Mutating a minibinder against a Campylobacter DUF4156 protein

The surface covered by the binder was a face of β-strands, bordered by loops, on a DUF4156 domain-containing protein from an unclassified Campylobacter. It combined hydrophobic and small side chains with several charged ones. The binder was a 64-residue miniprotein. All structures and outcomes here were computed, with each mutation judged from a predicted interface and none measured.

Target sequence, possibly one domain of the protein: MKKLLFFTAICFYVNGLYASSHKIQTLTSRGAKVIITDETPKGCKSVGEVEAVDYRKNNESLVSFDLLSKGAINDLKNKAAKKTSANRPVIKIIESGYICGKKKSTQQGYECSYKEAISGKKSLFAVAYKAIVFNCN

Starting binder: MIINLPDMIQRFESDLEKETFKPSFEAEVGSPYFNKNMELFMKLYINFKHEHHKTLEALEKAKQ

In silico complex, binder last:
């Protein structure tokens, strides 16, 4: 009886000591309408370029590629929506980049490949994108 | 292409506040300096990477 209660109390304490989870930028209502394309859309005009990023904060444990990429994509869409009054802006991603480093020390960051970034074997710090924003009416 | 963050910062040093902190190789992840400048670093990085790719494309076209 007493040993079981003691074990339960320790488990609750350990669970309460975990690091913060990574929060990603929320899509605005206009950002949610942005369409990403693989090809330059026909009949559209380029209205500028945007750069976006998401990165691991100092109070966070290791953050997955999926979460950092989603955060960077949300940032990209929200920024693209500010570049035009179009109801459904279209963007083409023209550059992608990933920064890796050591888990506890980031005195050195280095570019890692997409394959390395998704592998879970590297300490991923940041995901960045650059896109062209199009107004297609 | 291999990019080292301290080398990247050195190349764009005029766009950063030099007197505050040394570039990222001396900063810990999550320090006020590192967090404040992370968005700038990544913007400079992705733009540099894009310009490098454009240069490679231009050189390849010139061979034709």
């Amino acid at each position: 009886m007493k040993k079981l209660l003691f074990f339960t109390a320790i488990c609750f304490y350990v669970n309460g000591l975990y690091a913060s989870s990574h929060k990603i930028q929320t899509l605005t209502s206009r950002g949610a309408k942005v369409i990403i394309t693989d090809e330059t859309p026909k009949g559209c005009k380029s209205v500028g370029e945007v750069e976006a990023v998401d990165y691991r904060k100092n109070n966070e444990s290791l953050v997955s590629f999926d979460l950092l990429s989603k955060g960077a994509i949300n940032d990209l869409k929200n920024k693209a929506a500010k570049k035009t009054s179009a109801n459904r802006p279209v963007i083409k991603i023209i550059e992608s980049g990933y920064i890796c480093g050591k888990k506890k020390s980031t005195q050195q960051g280095y570019e890692c490949s997409y394959k390395e970034a998704i592998s879970g074997k590297k300490s991923l710090f940041a995901v960045a994108y650059k896109a062209i924003v199009f107004n297609c009416n | 292409m291999i990019i080292n963050l301290p080398d990247m910062i050195q190349r764009f040093e005029s766009d950063l506040e030099k007197e505050t902190f040394k570039p990222s190789f001396e900063a810990e992840v999550g320090s006020p300096y590192f967090n404040k400048n992370m968005e700038l670093f990544m913007k400079l990085y992705i733009n540099f990477k894009h310009e490098h790719h454009k240069t490679l494309e231009a050189l390849e076209k010139a061979k034709q």

At the start, the binder's helix made most of the contacts. Its M38, M42, Y45 and I46 lay across the target's strands, while its K49, H50 and H53 gathered around target E95. Each candidate was made from, and compared with, the best design so far, called the parent sequence. Mutations always refer to the binder.

Candidate 1. I46L altered a helix residue nestled among target E51, E95, S96, A128, Y129 and K130. In comparison to the parent sequence, the binder carrying I46L showed a large loss of predicted affinity. No reliable bound arrangement emerged, so new contacts could not be assigned. Leucine has the same volume as isoleucine but branches one carbon farther from the backbone, which suggests that this site was sensitive to shape as well as hydrophobicity.

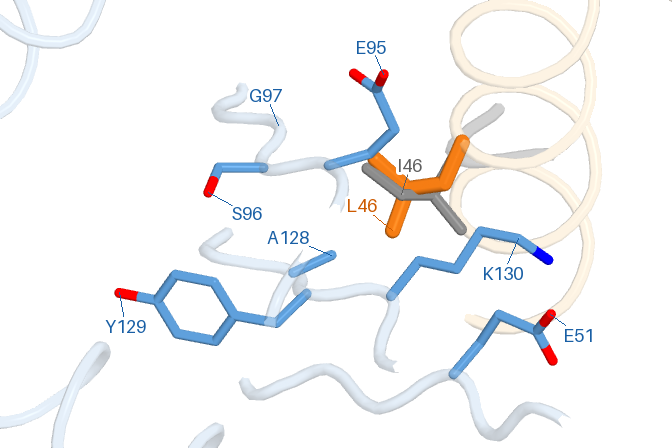
I46L is shown with the old side chain in gray, the new one in orange, and target residues including E51, E95 and A128 in blue. In every panel, a dashed line is a polar contact in that particular model; a bond that most other predictions lack is treated as absent in the text.

Candidate 2. N4Y, G30N and H53R were made together. N4, in the first strand, had no lasting contact with the target. The backbone of loop residue G30 hydrogen-bonded to target N58, and helix residue H53 lay against target E95 and hydrogen-bonded to it. For this variant, predicted affinity stayed about level. Y4 remained out of contact and N30 only grazed target N58, while R53 formed a salt bridge with target E95 and a hydrogen bond to the backbone of target I94. Arginine suits an acidic neighbor, but it may simply have exchanged one adequate polar interaction for another. The mutations were not kept.

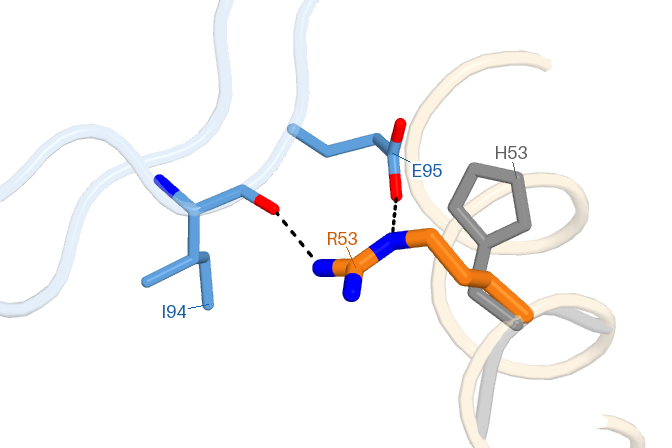
H53R is shown beside target I94 and E95.

Candidate 3. V29I enlarged a loop residue that rested against target T106. When V29I was modeled, the stability of the complex was essentially unaffected. The isoleucine lay against target N58 and F125 instead, so the loop appeared to have traded contacts of similar worth. Valine was retained.

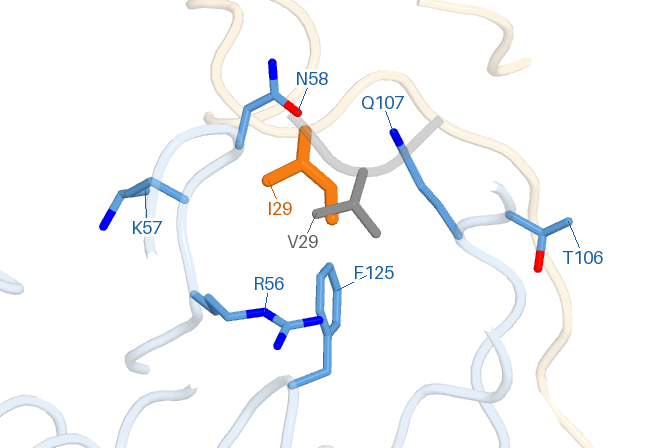
V29I is shown with target residues including N58, T106 and F125.

Candidate 4. S31Y placed an aromatic ring at a loop position that had no persistent partner on the target. The mutation left the predicted hold on the target looser than that of the parent sequence. The variant could not be placed with confidence. A bulky ring may have crowded the nearby target loop around N58 or changed the shape of the binder's own loop. It was discarded.

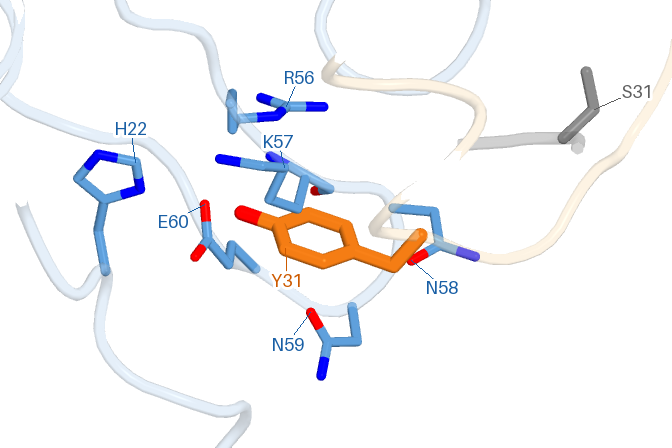
S31Y is laid onto the parent's pose, near target R56, K57, N58 and N59.

Candidate 5. I2T, E39L and K43R changed one strand position and two helix positions. I2 lay outside the interface, E39 brushed target V53 and Y55, and K43 leaned on target E51. Compared with the parent sequence, this binder showed a large loss of predicted affinity. Its placement on the target was uncertain. E39L removed a charge at the rim of the interface, K43R enlarged a basic side chain, and I2T could have weakened the binder's fold, but their effects could not be separated.

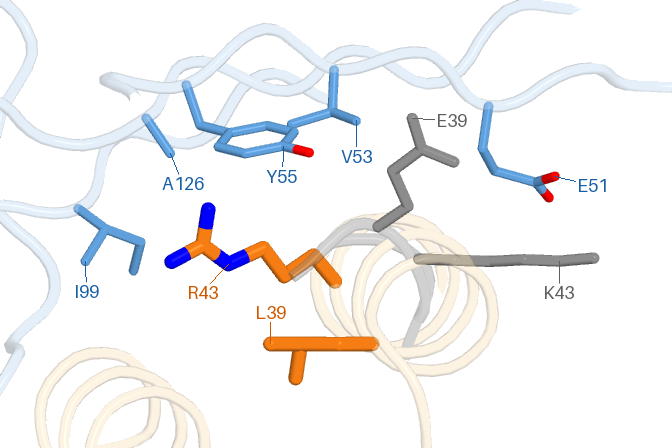
E39L and K43R are laid onto the parent's pose, near target E51, V53 and Y55.

Candidate 6. L5K, A27R and H53L were combined. L5 made no regular contact, A27 in the third strand lightly touched target Q107, and H53 hydrogen-bonded to target E95. Predicted affinity for this variant fell steeply, and no dependable complex was obtained. Unlike histidine or arginine, leucine cannot donate a side-chain hydrogen bond to a glutamate. That was one plausible cost, although the new positive charges at positions 5 and 27 could equally have been responsible.

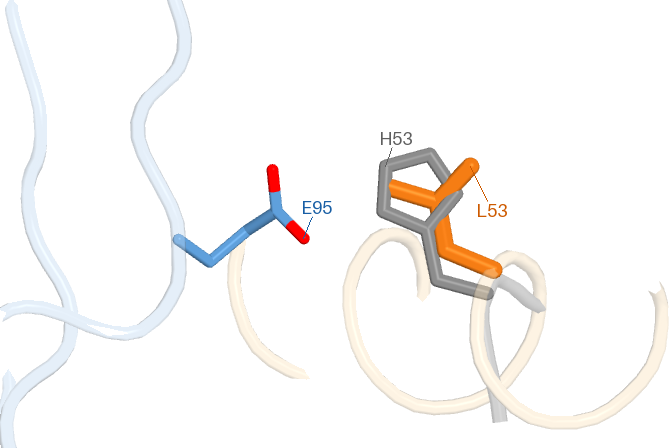
H53L is shown beside target E95.

Candidate 7. F25L, E28R and K43E came next. F25, in the third strand, grazed target Q107, loop residue E28 skimmed target K104 and S105, and K43 lay against target E51. When these mutations were modeled, the complex was strongly destabilized, leaving no trustworthy contacts to examine. Both charge reversals put like charges near each other, binder R28 by target K104 and binder E43 by target E51. Repulsion may have contributed, as may the loss of the aromatic ring. Charge at position 43 was not a proven cause, since candidate 5 preserved it and also fared badly.

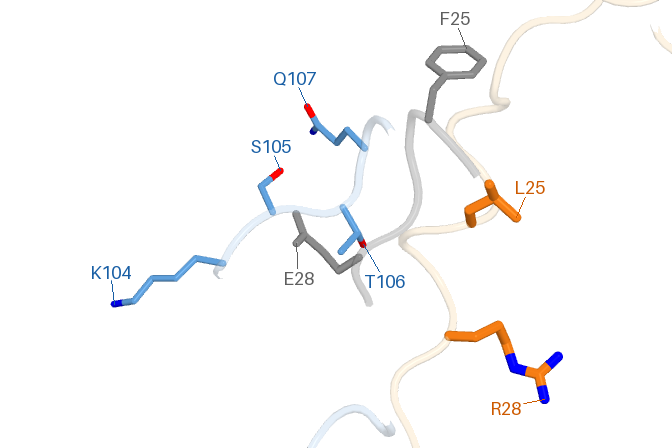
F25L and E28R are laid onto the parent's pose, near target K104, S105, T106 and Q107.

Candidate 8. L5Y introduced a larger, aromatic side chain at a first-strand position that did not engage the target. It left the modeled grip on the target much as it was. The tyrosine found no steady partner either, although binder F34 now rested against target N58. Position 5 apparently had room for a ring but gained nothing from it, and leucine stayed.

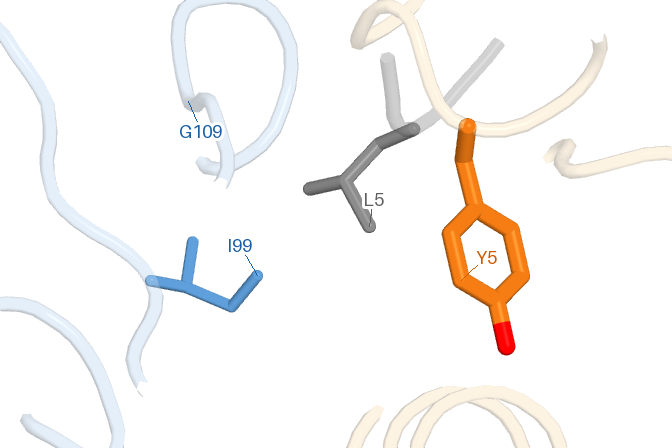
L5Y is shown with target I99 and G109.

Candidate 9. I46V shortened the helix side chain that sat among target E51, E95, S96, A128, Y129 and K130. In comparison to the parent sequence, the binder carrying I46V showed a loss of predicted affinity, though a smaller one than with leucine. Again the bound arrangement was unreliable. Valine keeps the branching of isoleucine but lacks one carbon, whereas leucine keeps the size and moves the branch. Together, the two results suggested that the site favored both the branching and the reach of isoleucine.

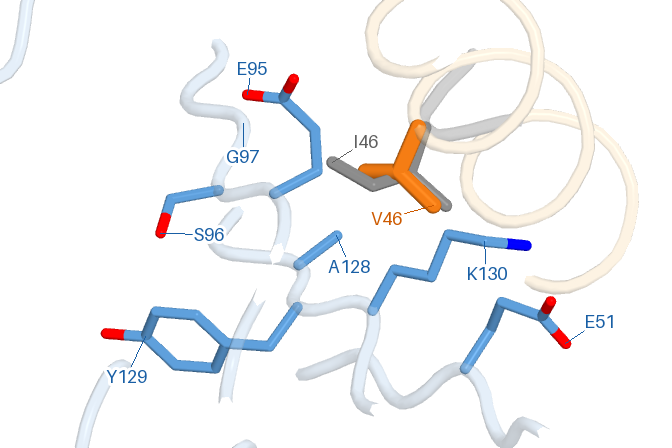
I46V is shown among target residues including E51, E95, S96 and A128.

Candidate 10. L5I changed the branching of the first-strand leucine, which had no stable contact with the target. For the L5I variant, predicted affinity stayed roughly level. Isoleucine also remained outside the interface. Elsewhere, binder F41 came to rest on target I99, and binder N47 lost its hydrogen bond to target E51. The swap that had been so costly at position 46, here made in reverse, probably mattered little because no target surface had to fit it. It was not adopted.

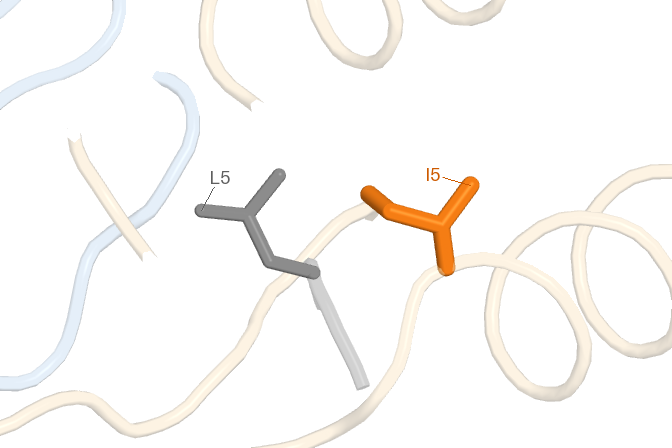
L5I is shown with the old binder laid onto the new pose and no target residue close enough to draw.

Candidate 11. F34Y added a hydroxyl group to a helix residue that had no consistent contact in the parent sequence. When F34Y was modeled, the complex was stabilized. The tyrosine hydrogen-bonded to the backbone of target R56 and lay against target K57 and N58. Binder A27 gained contacts with target Q108 and F125, and binder S31 made a backbone hydrogen bond to target N58, while binder K43, I46 and N47 gave up some contacts with target E51 or K130. A ring with a polar tip probably suited this loop, which offered both a surface to lean on and backbone groups to bond with. This candidate became the parent sequence.

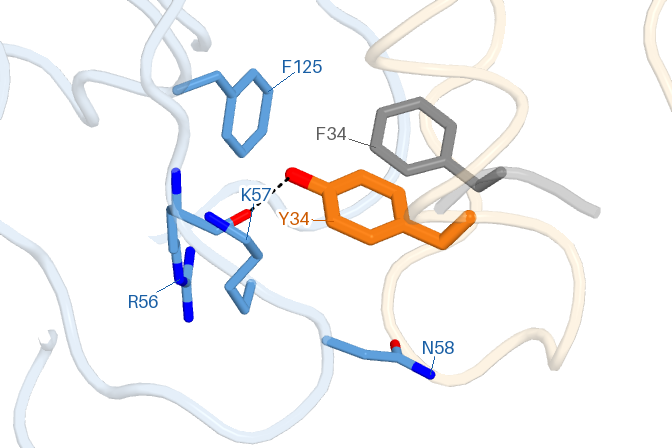
F34Y is shown with target R56, K57, N58 and F125.

Candidate 12. D7G, E19K and F48L altered a loop, the third strand and the helix, respectively. None of the original residues had a lasting contact with the target. The mutations left the predicted hold on the target looser than that of the new parent. Their side chains stayed outside the interface, but binder F25 settled against target I99, G109 and F125. Binder A27 lost its contacts with target Q108 and F125, and binder M42 lost that with target V127. The effect was presumably indirect, and the contacts did not reveal its source. The set was rejected.

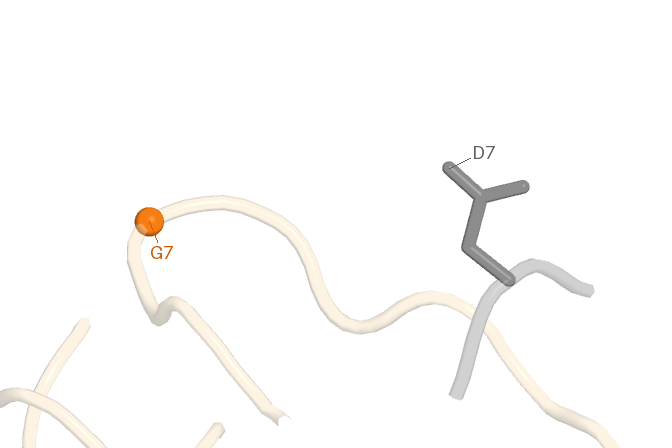
D7G is shown with the old binder laid onto the new pose and no target residue within drawing range.

Candidate 13. D7G and F48L were tried again, this time with Q10I in the second strand. Like the other two residues, Q10 did not engage the target. Compared with the parent sequence, this binder showed a large gain in predicted affinity. None of the new residues made a steady contact. Binder F25 lay against target I99, Q108 and G109, while binder A27 left target Q108 and F125, and binder G30 lost its backbone hydrogen bond to target N58. Candidate 12 had shown a similar rearrangement, so these contacts alone did not explain the gain. The contrast suggested that Q10I helped, that E19K had hurt, or both. Isoleucine favors β-strands and may have steadied the binder's sheet. All three mutations entered the parent sequence.

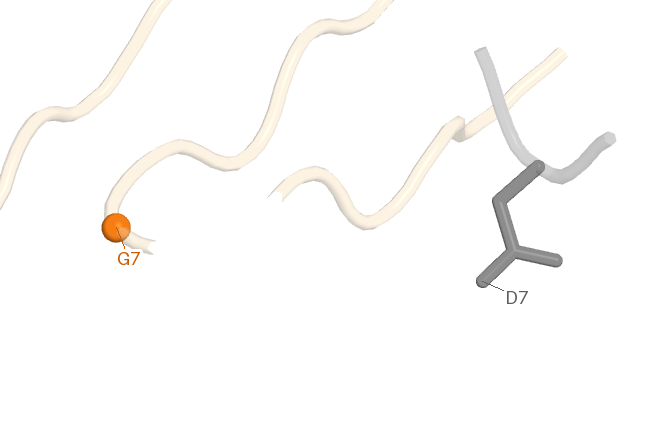
D7G is shown in this candidate, with the old binder laid onto the new pose and no target residue near enough to appear.

Candidate 14. N4K put a positive charge on a first-strand position that lay away from the target. For the N4K variant, predicted affinity stayed about level. Lysine, like the tyrosine tried there earlier, found no partner, which probably explained the tolerance. Asparagine was retained.

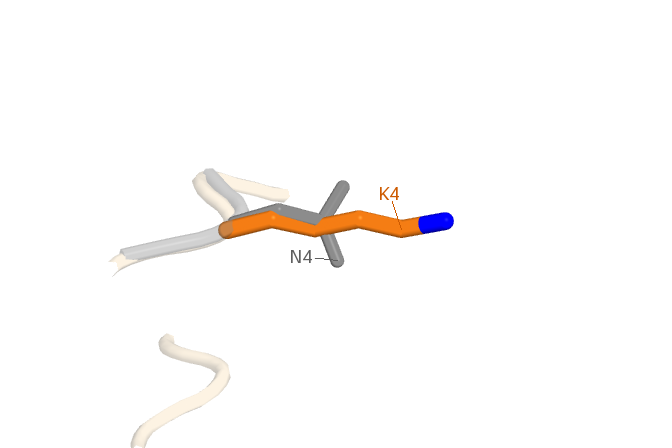
N4K is shown with no target residue close enough to draw.

Candidate 15. S24N lengthened a polar residue in the third strand that lightly touched target G109 and Y110. When S24N was modeled, the complex was about as stable as before. The asparagine lay against target Y110, and binder P23 gained a backbone hydrogen bond with the backbone of target E111. The position evidently accepted another small polar side chain, but the added contacts brought no clear benefit, and serine was kept.

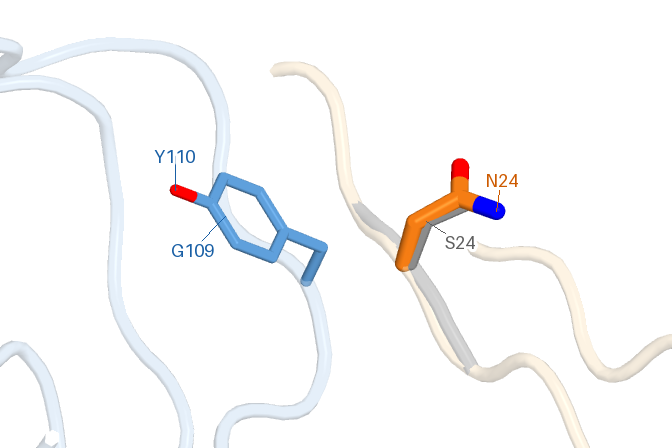
S24N is shown beside target G109 and Y110.

Candidate 16. V29A, Y34F and N35L were made together. Loop residue V29 now rested on target Q107, and helix residue Y34 on target N58. Its neighbor N35 lay against target Y55 and K57, with hydrogen bonds from its backbone to Y55 and from its side chain to the backbone of N58. These mutations left the predicted hold on the target looser. A29 still touched target Q107, and F34 met target N58, T106 and F125. L35 preserved the contacts with target Y55 and K57 but could not make the side-chain hydrogen bond. Binder M38 gained target F125, whereas binder F25 lost target I99 and binder M42 lost target V127 and A128. Removing polar groups beside the target loop may have unsettled the central packing, although no single mutation could be blamed. None was kept.

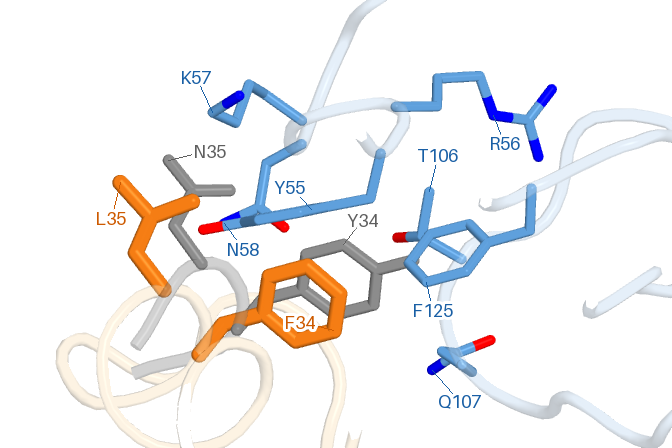
Y34F and N35L are shown with target residues including Y55, K57, N58 and F125.

Candidate 17. S24A removed the hydroxyl from the strand serine that grazed target G109 and Y110. In comparison to the parent sequence, the binder carrying S24A showed a large loss of predicted affinity and could not be positioned reliably. Such light contacts did not account for so large an effect. Because asparagine had been tolerated, a hydrogen-bonding side chain here may have helped to shape the binder's strand for pairing with the target.

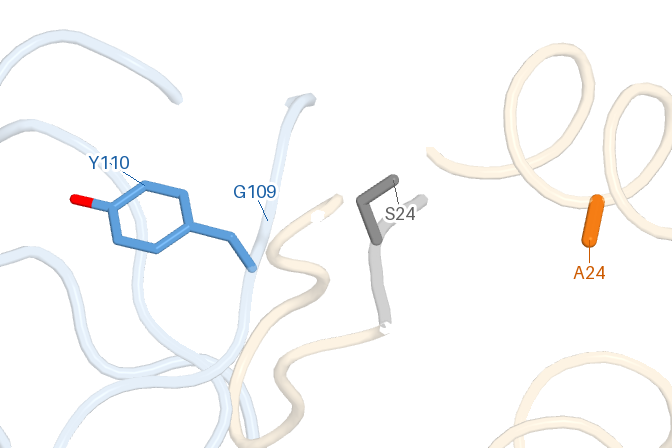
S24A is laid onto the parent's pose, beside target G109 and Y110.

Candidate 18. A27Q, N35T and Y45Q changed one strand residue and two helix residues. A27 paired backbone to backbone with target Q107, and N35 engaged target Y55, K57 and N58. Y45 covered target G97, I99 and E111, and hydrogen-bonded to E111 and the backbone of target Y98. Predicted affinity for this variant fell sharply. Q27 kept the pairing and added a hydrogen bond to the backbone of target T106, but T35 only brushed target Y55, and Q45 scarcely reached target G97 and A128. Binder F25 lost target I99 and binder I46 lost target Y129, while binder P23, S24 and Y34 made new contacts at the margins. Glycine leaves an open patch on a sheet that an aromatic ring can cover, so losing Y45 was a likely cost, though it was not separated from the changes at positions 27 and 35.

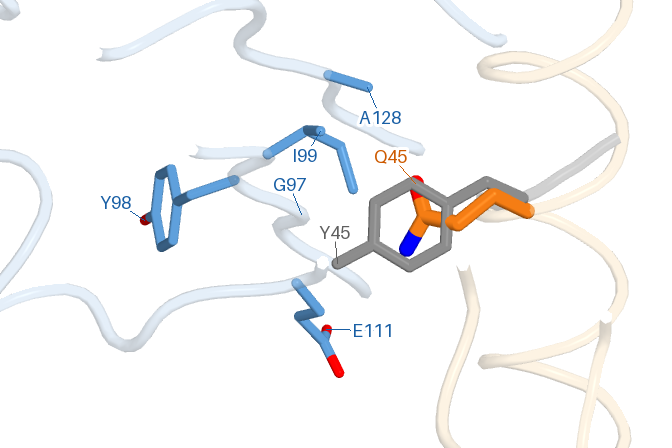
Y45Q is shown with target G97, Y98, I99, E111 and A128.

The best design overall was candidate 13, carrying D7G, Q10I, F34Y and F48L. Its interface was modeled with confidence, and its predicted binding was far stronger than that of the starting design.

Final binder: MIINLPGMIIRFESDLEKETFKPSFEAEVGSPYYNKNMELFMKLYINLKHEHHKTLEALEKAKQ

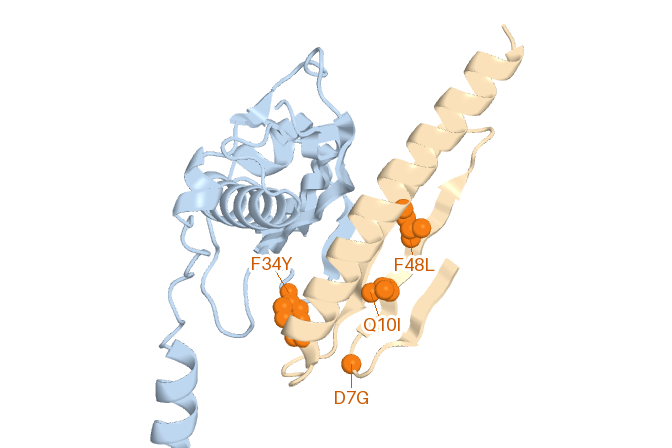
The final complex is shown with the target in pale blue, the binder in pale orange, and side chains that differ from the start as orange spheres.

For this target, the predictions favored a helix with closely fitted hydrophobic side chains over the sheet. Binder M42 covered target V53, I99 and A126 to A128, flanked by binder M38 and F41, and binder Y45 supplied both a ring over target G97 and hydrogen bonds. Position 46 specifically favored isoleucine. At one end of this patch, binder N47, K49, H50 and H53 provided polar or basic partners for target K130, E111 and E95. At the other, the predictions favored tyrosine at position 34 and were consistent with a hydrogen-bonding asparagine at position 35, beside target Y55 to N58. Binder F25 and A27 paired their backbones with target G109 and Q107, with a small polar residue preferred at position 24.

The clearest changes to avoid were leucine or valine at position 46, tyrosine at 31 and alanine at 24. Evidence from combined mutations also argued, less firmly, against placing like charges together or stripping polar groups from the rim. Extra contacts alone did not ensure better predicted binding, and the largest gain came from residues outside the interface, which suggested that the framework supporting the contact residues mattered as well.